User: The target is the RCK N-terminal domain of the Trk system potassium uptake protein TrkA from Halomonas elongata.

Target sequence: FRRVVIVGGGNIGERLAEHLEHSHQVKIVEHNLERCTQLSERLDRTVVLHGSATSKRLLEEENIEDCDIFCALTNDDEVNIMSSMLAKRMGAKKVLTLINNAAYVDLVQGGEIDIAI

Starting nanobody, numbered sequentially: EVQLLESGGGEVQPGGSLRLSCAASGFTFSESAMSWYRQAPGKQREWVSTIYNNGRTLYAESVKGRFTISRDNAKNTLYLQMSSLRAEDTAVYYCAKNKVAVAGTTREYLGYWGQGTLVTVKP

All structures and binding outcomes here are computed by a structure prediction model, not measured.

In the nanobody, CDR2's Asn53 rests against target Arg42. In CDR3, Asn98 hydrogen-bonds to target Asp44, Lys99 grazes target Ser40 and Glu41, and Thr105 has no lasting contact. Would it bind better or worse after N53R/N98H/K99D/T105V?

Expert: Much worse, by the prediction. The model cannot place this mutant reliably, so no single change can be blamed. The starting nanobody remains the reference, the best design so far, from which each mutant is made.

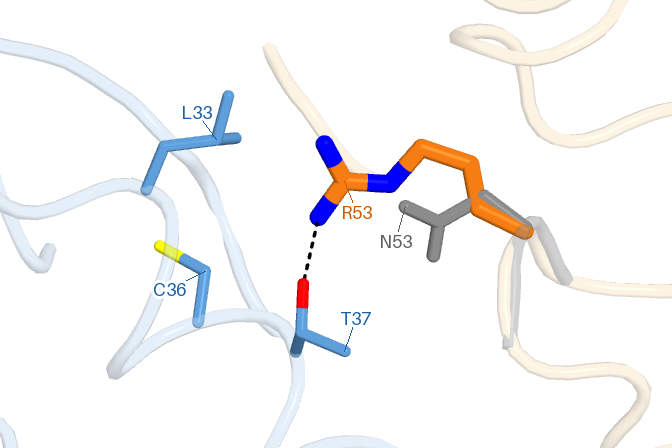
N53R, with the old binder overlaid on the new pose, shows the old side chain in gray, the new in orange and target Leu33, Cys36 and Thr37 in blue. Only one of the repeated predictions is pictured each time, with dashes for its possible hydrogen bonds; the text follows the consensus of the predictions, so the two can differ.

User: Arg56 in CDR2 forms a salt bridge with target Glu18 and a hydrogen bond with target His19. Weaker or stronger: the binder with R56N?

Expert: Far weaker in the model, with no dependable pose. Asparagine is short and neutral, so it probably cannot replace arginine's charge pairing with this target helix.

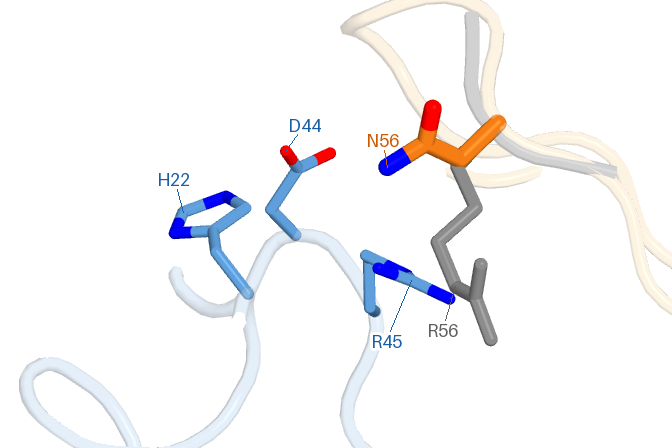
R56N is shown with target His22, Asp44 and Arg45, the old binder overlaid on the new pose.

User: I only have budget for mutants that improve binding. Does N53Y, at the asparagine touching target Arg42, qualify?

Expert: It qualifies; predicted binding rises sharply. Tyr53 still lies against target Arg42, and its ring probably gives the arginine a broader surface to rest on. Binder Ala33 gains packing against target Leu43, and framework Tyr37 against target Asp44 and Arg45. This becomes the reference.

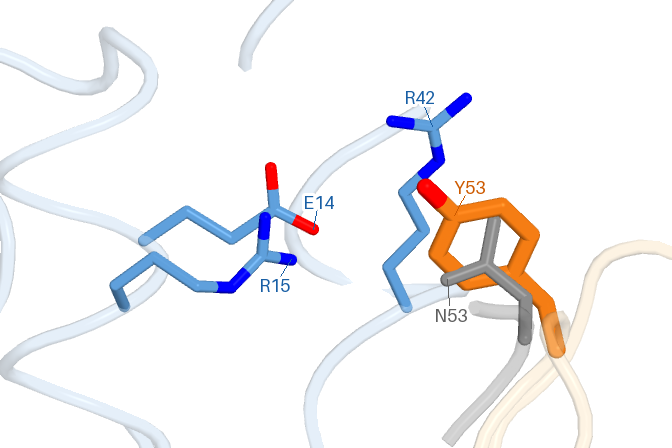
N53Y is shown with target Glu14, Arg15 and Arg42.

User: CDR1's Ser32 hydrogen-bonds to target Glu41. In CDR3, Thr106 contacts target Glu61 and Glu62, Glu108 grazes target Gln25 and Val47, and Tyr109 touches target Arg45 and bonds to target Asp44's backbone. Does S32K/T106L/E108S/Y109M retain less affinity than the reference?

Expert: Yes, it is predicted to retain less. Lys32 and Met109 touch target Glu41 and Arg45, respectively, without the old hydrogen bonds, while Leu106 and Ser108 make no lasting contact. These losses may contribute, but their effects cannot be separated.

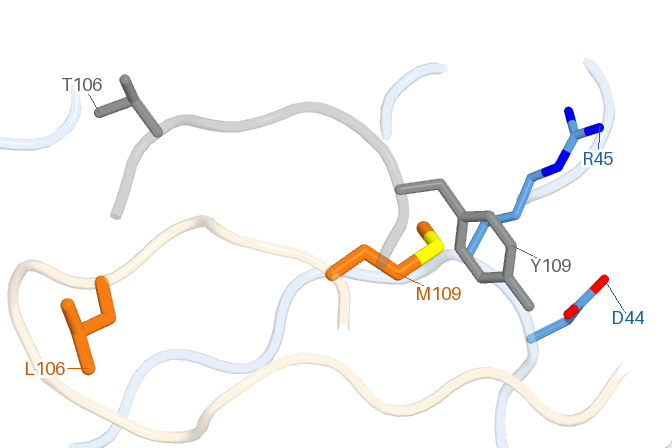
Y109M and T106L are shown with target Asp44 and Arg45, the old binder overlaid on the new pose.

User: Binder Thr50 hydrogen-bonds to target His22 and Asp44, and binder Arg56 pairs with target Glu18. CDR1's Glu31 and CDR3's Gly104 only skim the target. Better or worse after E31W/T50S/R56V/G104N?

Expert: Much worse, apparently: the prediction gives no reliable complex. Losing Arg56 is a plausible cause, given R56N, though the other changes may contribute.

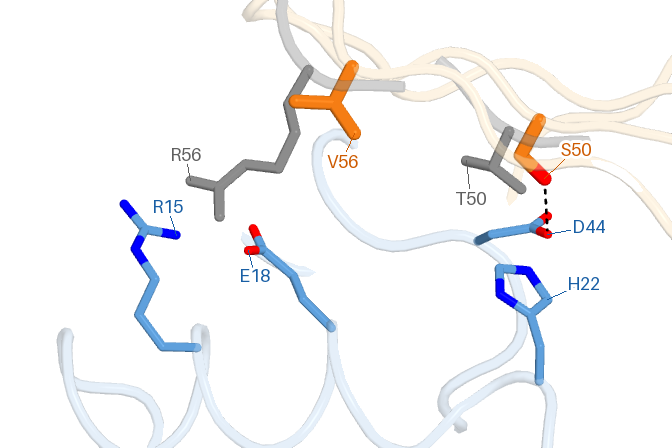
T50S and R56V are shown with target Arg15, Glu18, His22 and Asp44.

User: Binder Tyr109 bonds to target Asp44's backbone and leans on target Arg45. Weaker or stronger with Y109P?

Expert: Neither; modelled binding is similar. Pro109 has no stable contact, but binder Tyr52 and Leu58 pick up contacts with target His22, which may compensate. The reference stays.

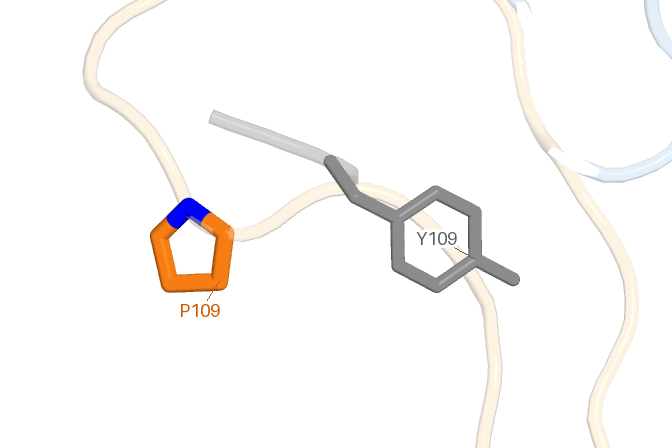
Y109P is shown with the old binder overlaid on the new pose and no target residue close enough to draw.

User: Binder Asn98 bonds to the target backbone at Leu43, Asp44 and Thr46. Binder Val100 touches target Ser40, binder Ala101 pairs backbones with target Val48, and Tyr109 sits as before. Does N98R/V100P/A101S/Y109P qualify for my budget?

Expert: It qualifies; predicted binding rises slightly. Arg98 bonds to the target backbone at Ser40 and Thr46 and lies along target Ser40, Leu43 and Asp44. Pro100 meets target Glu41, Ser101 bonds to target Ser40, and Pro109 touches target Arg45. Binder Glu31 also gains a salt bridge with target Arg42. Arginine's reach may help, but no change is isolated here. All four enter the reference.

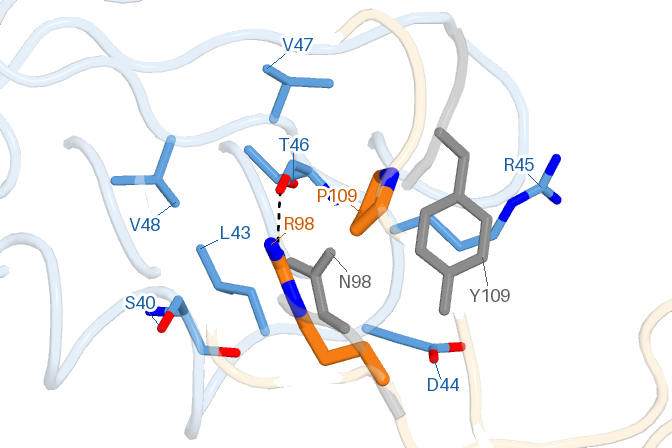
N98R and Y109P are shown with target Ser40 and Leu43 through Val48.

User: Asn54 in CDR2 has no persistent target contact. Does N54T retain less affinity than the reference?

Expert: Yes, the model expects less. Thr54 makes no persistent contact either. Binder Arg98 loses its packing against target Asp44 while other contacts appear, so the contacts offer no clear explanation.

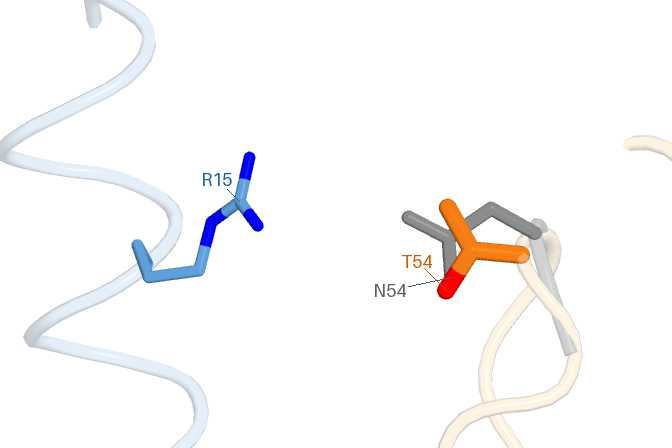
N54T is shown with target Arg15.

User: With binder Asn54 still free, CDR3's Gly104 grazes target Leu49 and Glu62, its Arg107 pairs with target Glu62, and its Pro109 touches target Arg45. Better or worse after N54D/G104I/R107Y/P109T?

Expert: Neither; predicted binding is similar. Asp54 gains a salt bridge with target Arg15, while Tyr107 trades one for packing against target Val47. Ile104 only skims the surface, and Thr109 loses steady contact. Gains and losses may cancel, and the reference stays.

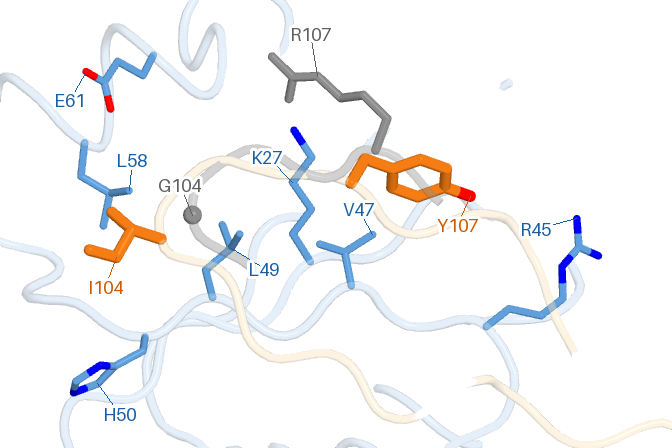
R107Y and G104I are shown with target residues including Lys27, Val47, Leu49 and Leu58.

User: Binder Arg98 bridges the backbones of target Ser40 and Thr46. Weaker or stronger with R98Y?

Expert: Far weaker, as modelled. Tyr98 lies against target Asp44 and Arg45 but makes neither backbone bond, and binder Glu31 loses its salt bridge. A rigid ring with one hydroxyl probably cannot replace a flexible side chain carrying several hydrogen-bond donors.

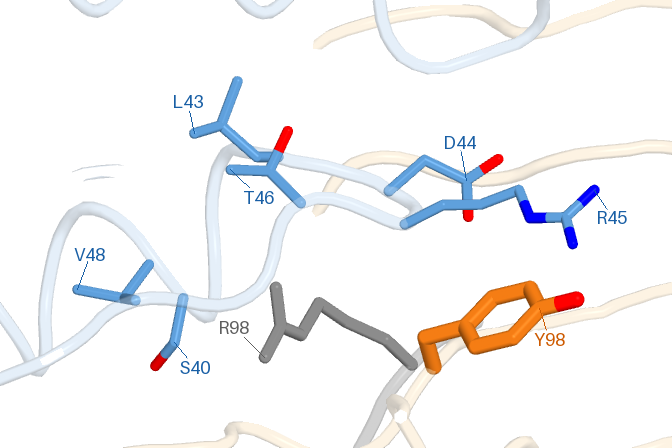
R98Y is shown with target Ser40, Leu43 through Thr46, and Val48.

User: Binder Ala33 and Ala103 pair backbones with target Glu41 and Val48, respectively. Binder Tyr53 bonds to and rests on target Arg42, and Arg98 holds its backbone bridge. Does A33G/Y53R/R98N/A103G earn a place in my budget?

Expert: It doesn't; predicted binding falls steeply. Both glycines keep those backbone bonds. Asn98 bonds to the target backbone at Ser40, Leu43 and Asp44 but misses Thr46, and Arg53 puts a positive charge beside target Arg42. Repulsion, shorter reach and glycine's flexibility could all contribute.

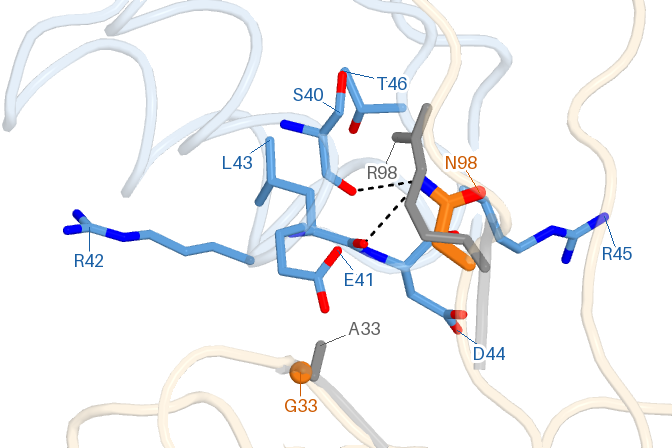
R98N and A33G are shown with target Ser40 through Thr46.

User: Binder Arg56 pairs with target Glu18, binder Arg98 and Ala103 bond to the target backbone, and binder Thr105 grazes target Leu49, Glu61 and Glu62. Does R56D/R98Q/A103Y/T105H retain less affinity than the reference?

Expert: Yes, far less in the prediction, which yields no trustworthy pose. Both arginines have been costly to replace individually, and Asp56 might also repel target Glu18. Each change's share is unknown.

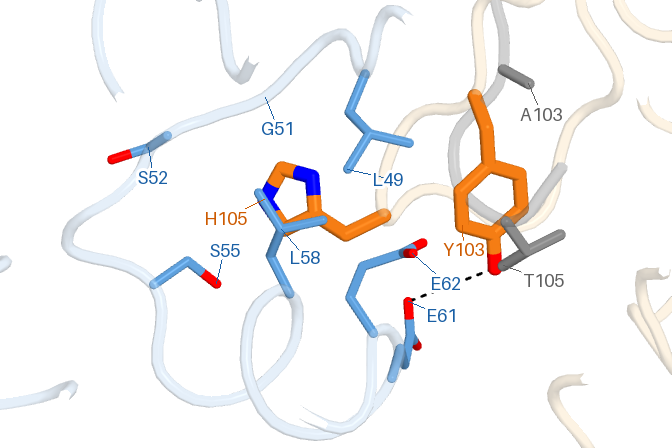
A103Y and T105H are shown with target residues including Leu49, Leu58, Glu61 and Glu62.

User: CDR2's Tyr52 rests on target Glu18, bonding to its backbone and to target Glu21. Binder Arg98 and Thr105 sit as before, and binder Arg107 pairs with target Glu62. Better or worse after Y52R/R98N/T105S/R107L?

Expert: Worse, the model suggests, and the pose shifts. Arg52 forms a salt bridge with target Glu21, and Asn98 bonds to the backbones of target Leu43 and Asp44. Ser105 and Leu107 make little contact. The salt bridges to target Glu62 and Arg42 disappear, which, with the loss of Arg98, may outweigh the new pairing.

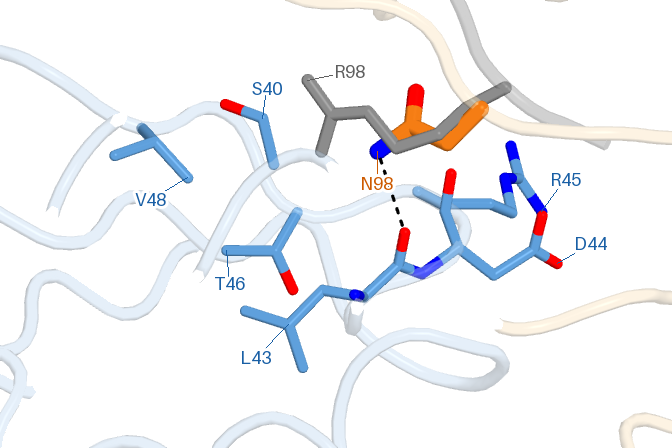
R98N is shown with target Ser40, Leu43 through Thr46, and Val48.

User: Lys97 in CDR3 forms a salt bridge with target Glu41. Weaker or stronger with K97H?

Expert: Neither; computed binding hardly moves. His97 only brushes target Glu41, suggesting that this salt bridge is dispensable or offset by new hydrogen bonds elsewhere, such as binder Tyr37's to target Arg45. The reference keeps Lys97.

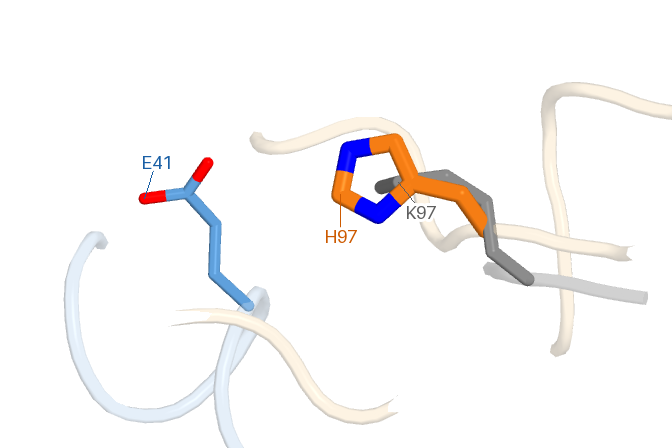
K97H is shown with target Glu41.

User: Ser35 in CDR1 hydrogen-bonds to target Asp44. Does S35N qualify for my budget?

Expert: It qualifies; predicted binding goes up. Asn35 keeps the bond and also packs against target Asp44, so the slightly larger polar side chain probably fills the space better. In CDR3, Ala103 gains a backbone bond with target His50, and Thr106 bonds to target Lys27. This becomes the reference.

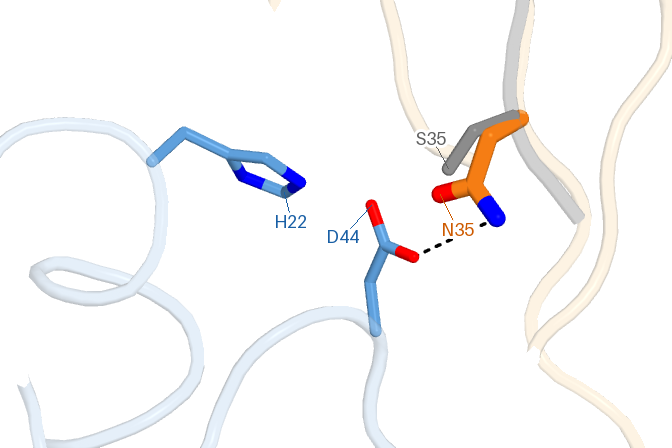
S35N is shown with target His22 and Asp44.

User: Binder Tyr53 lies against target Arg42 and hydrogen-bonds to it. Does Y53R alone retain less affinity than the reference?

Expert: Yes, it is expected to retain less. Arg53 still touches target Arg42 but loses the hydrogen bond, and the neighboring positive charges probably repel each other.

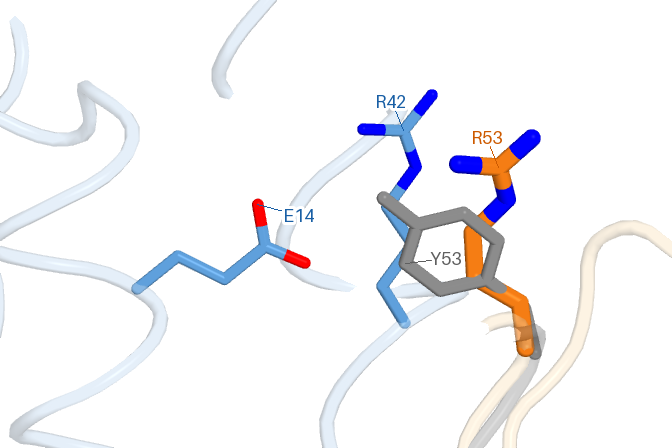
Y53R is shown with target Glu14 and Arg42.

User: Take that same tyrosine against target Arg42. Would binding be better or worse after Y53N?

Expert: Worse, by the prediction. Asn53 keeps contact but not the hydrogen bond. Because this neutral replacement also falls short, tyrosine's ring and hydroxyl probably offer more than just avoiding repulsion.

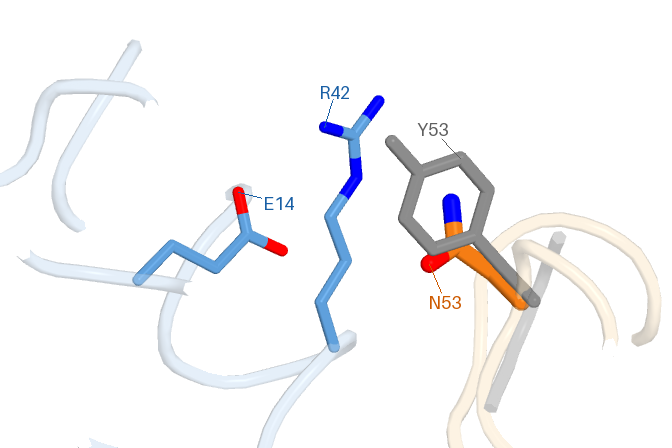
Y53N is shown with target Glu14 and Arg42.

User: Binder Tyr52 lies on target Glu18, bonding to its backbone and to target Glu21. Weaker or stronger with Y52L?

Expert: Far weaker in the model. Leu52 keeps the packing but makes neither hydrogen bond, and binder Tyr37 loses its bond to target Asp44. Hydrophobic bulk alone seems insufficient against this acidic stretch of helix.

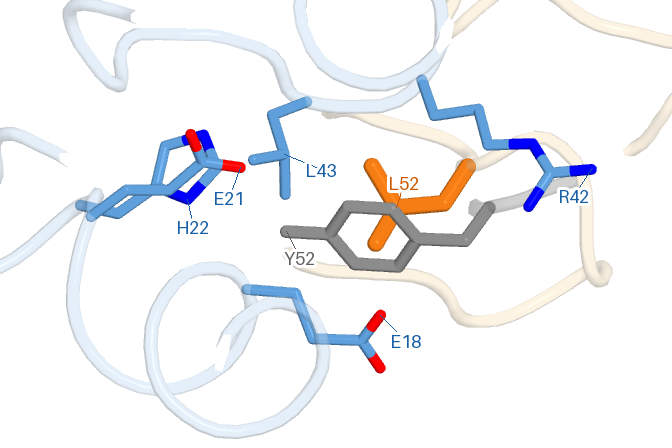
Y52L is shown with target Glu18, Glu21, His22, Arg42 and Leu43.

User: Binder Arg98 bonds to the backbones of target Ser40 and Thr46 and rests against target Ser40 and Asp44. Does R98W qualify for my budget?

Expert: It doesn't; predicted binding drops sharply, and no reliable pose emerges. As with tyrosine, a bulky ring probably cannot reproduce arginine's backbone bonds.

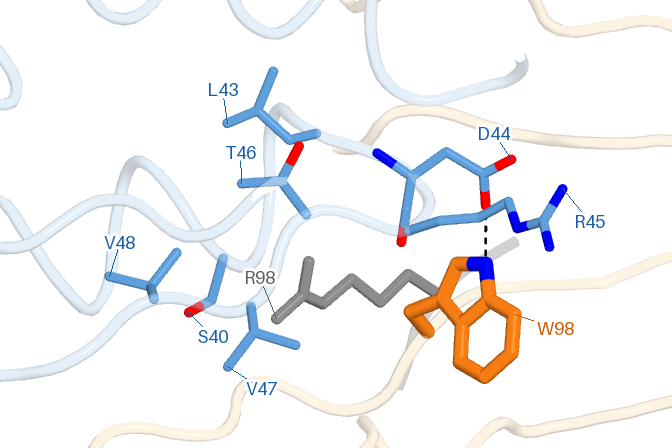
R98W is shown with target Ser40 and Leu43 through Val48.

User: Which design is best overall, and what does this target want from a binder?

Expert: The best carries S35N/N53Y/N98R/V100P/A101S/Y109P. It is predicted to bind far better than the start, with a confidently modelled interface.

Its sequence: EVQLLESGGGEVQPGGSLRLSCAASGFTFSESAMNWYRQAPGKQREWVSTIYYNGRTLYAESVKGRFTISRDNAKNTLYLQMSSLRAEDTAVYYCAKRKPSVAGTTREPLGYWGQGTLVTVKP

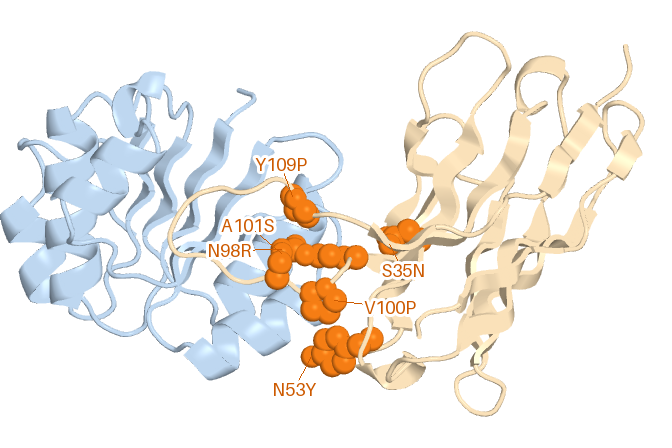
The whole final complex shows the target in pale blue, the binder in pale orange and the side chains that differ from the start as orange spheres.

The predictions favor a binder that grips the target from Ser40 to Thr46, where a helix runs into a loop. That means tyrosine at binder position 53 against target Arg42, asparagine at 35 against target Asp44, and arginine at 98 reaching the target backbone. On the helix carrying target Glu18 and Glu21, they favor a hydrogen-bonding tyrosine at binder position 52 and a salt-bridging arginine at 56.

Around these, binder Trp47 and Thr50 hold target His22, and binder Ala103 pairs its backbone with the target strand at Val48 and His50, though no single change tests these contacts. Binder positions 97 and 109 appear more tolerant.

The predictions argue against aromatic rings at binder position 98, arginine or asparagine at 53, leucine at 52, threonine at 54, and giving up the long, positively charged side chain at 56.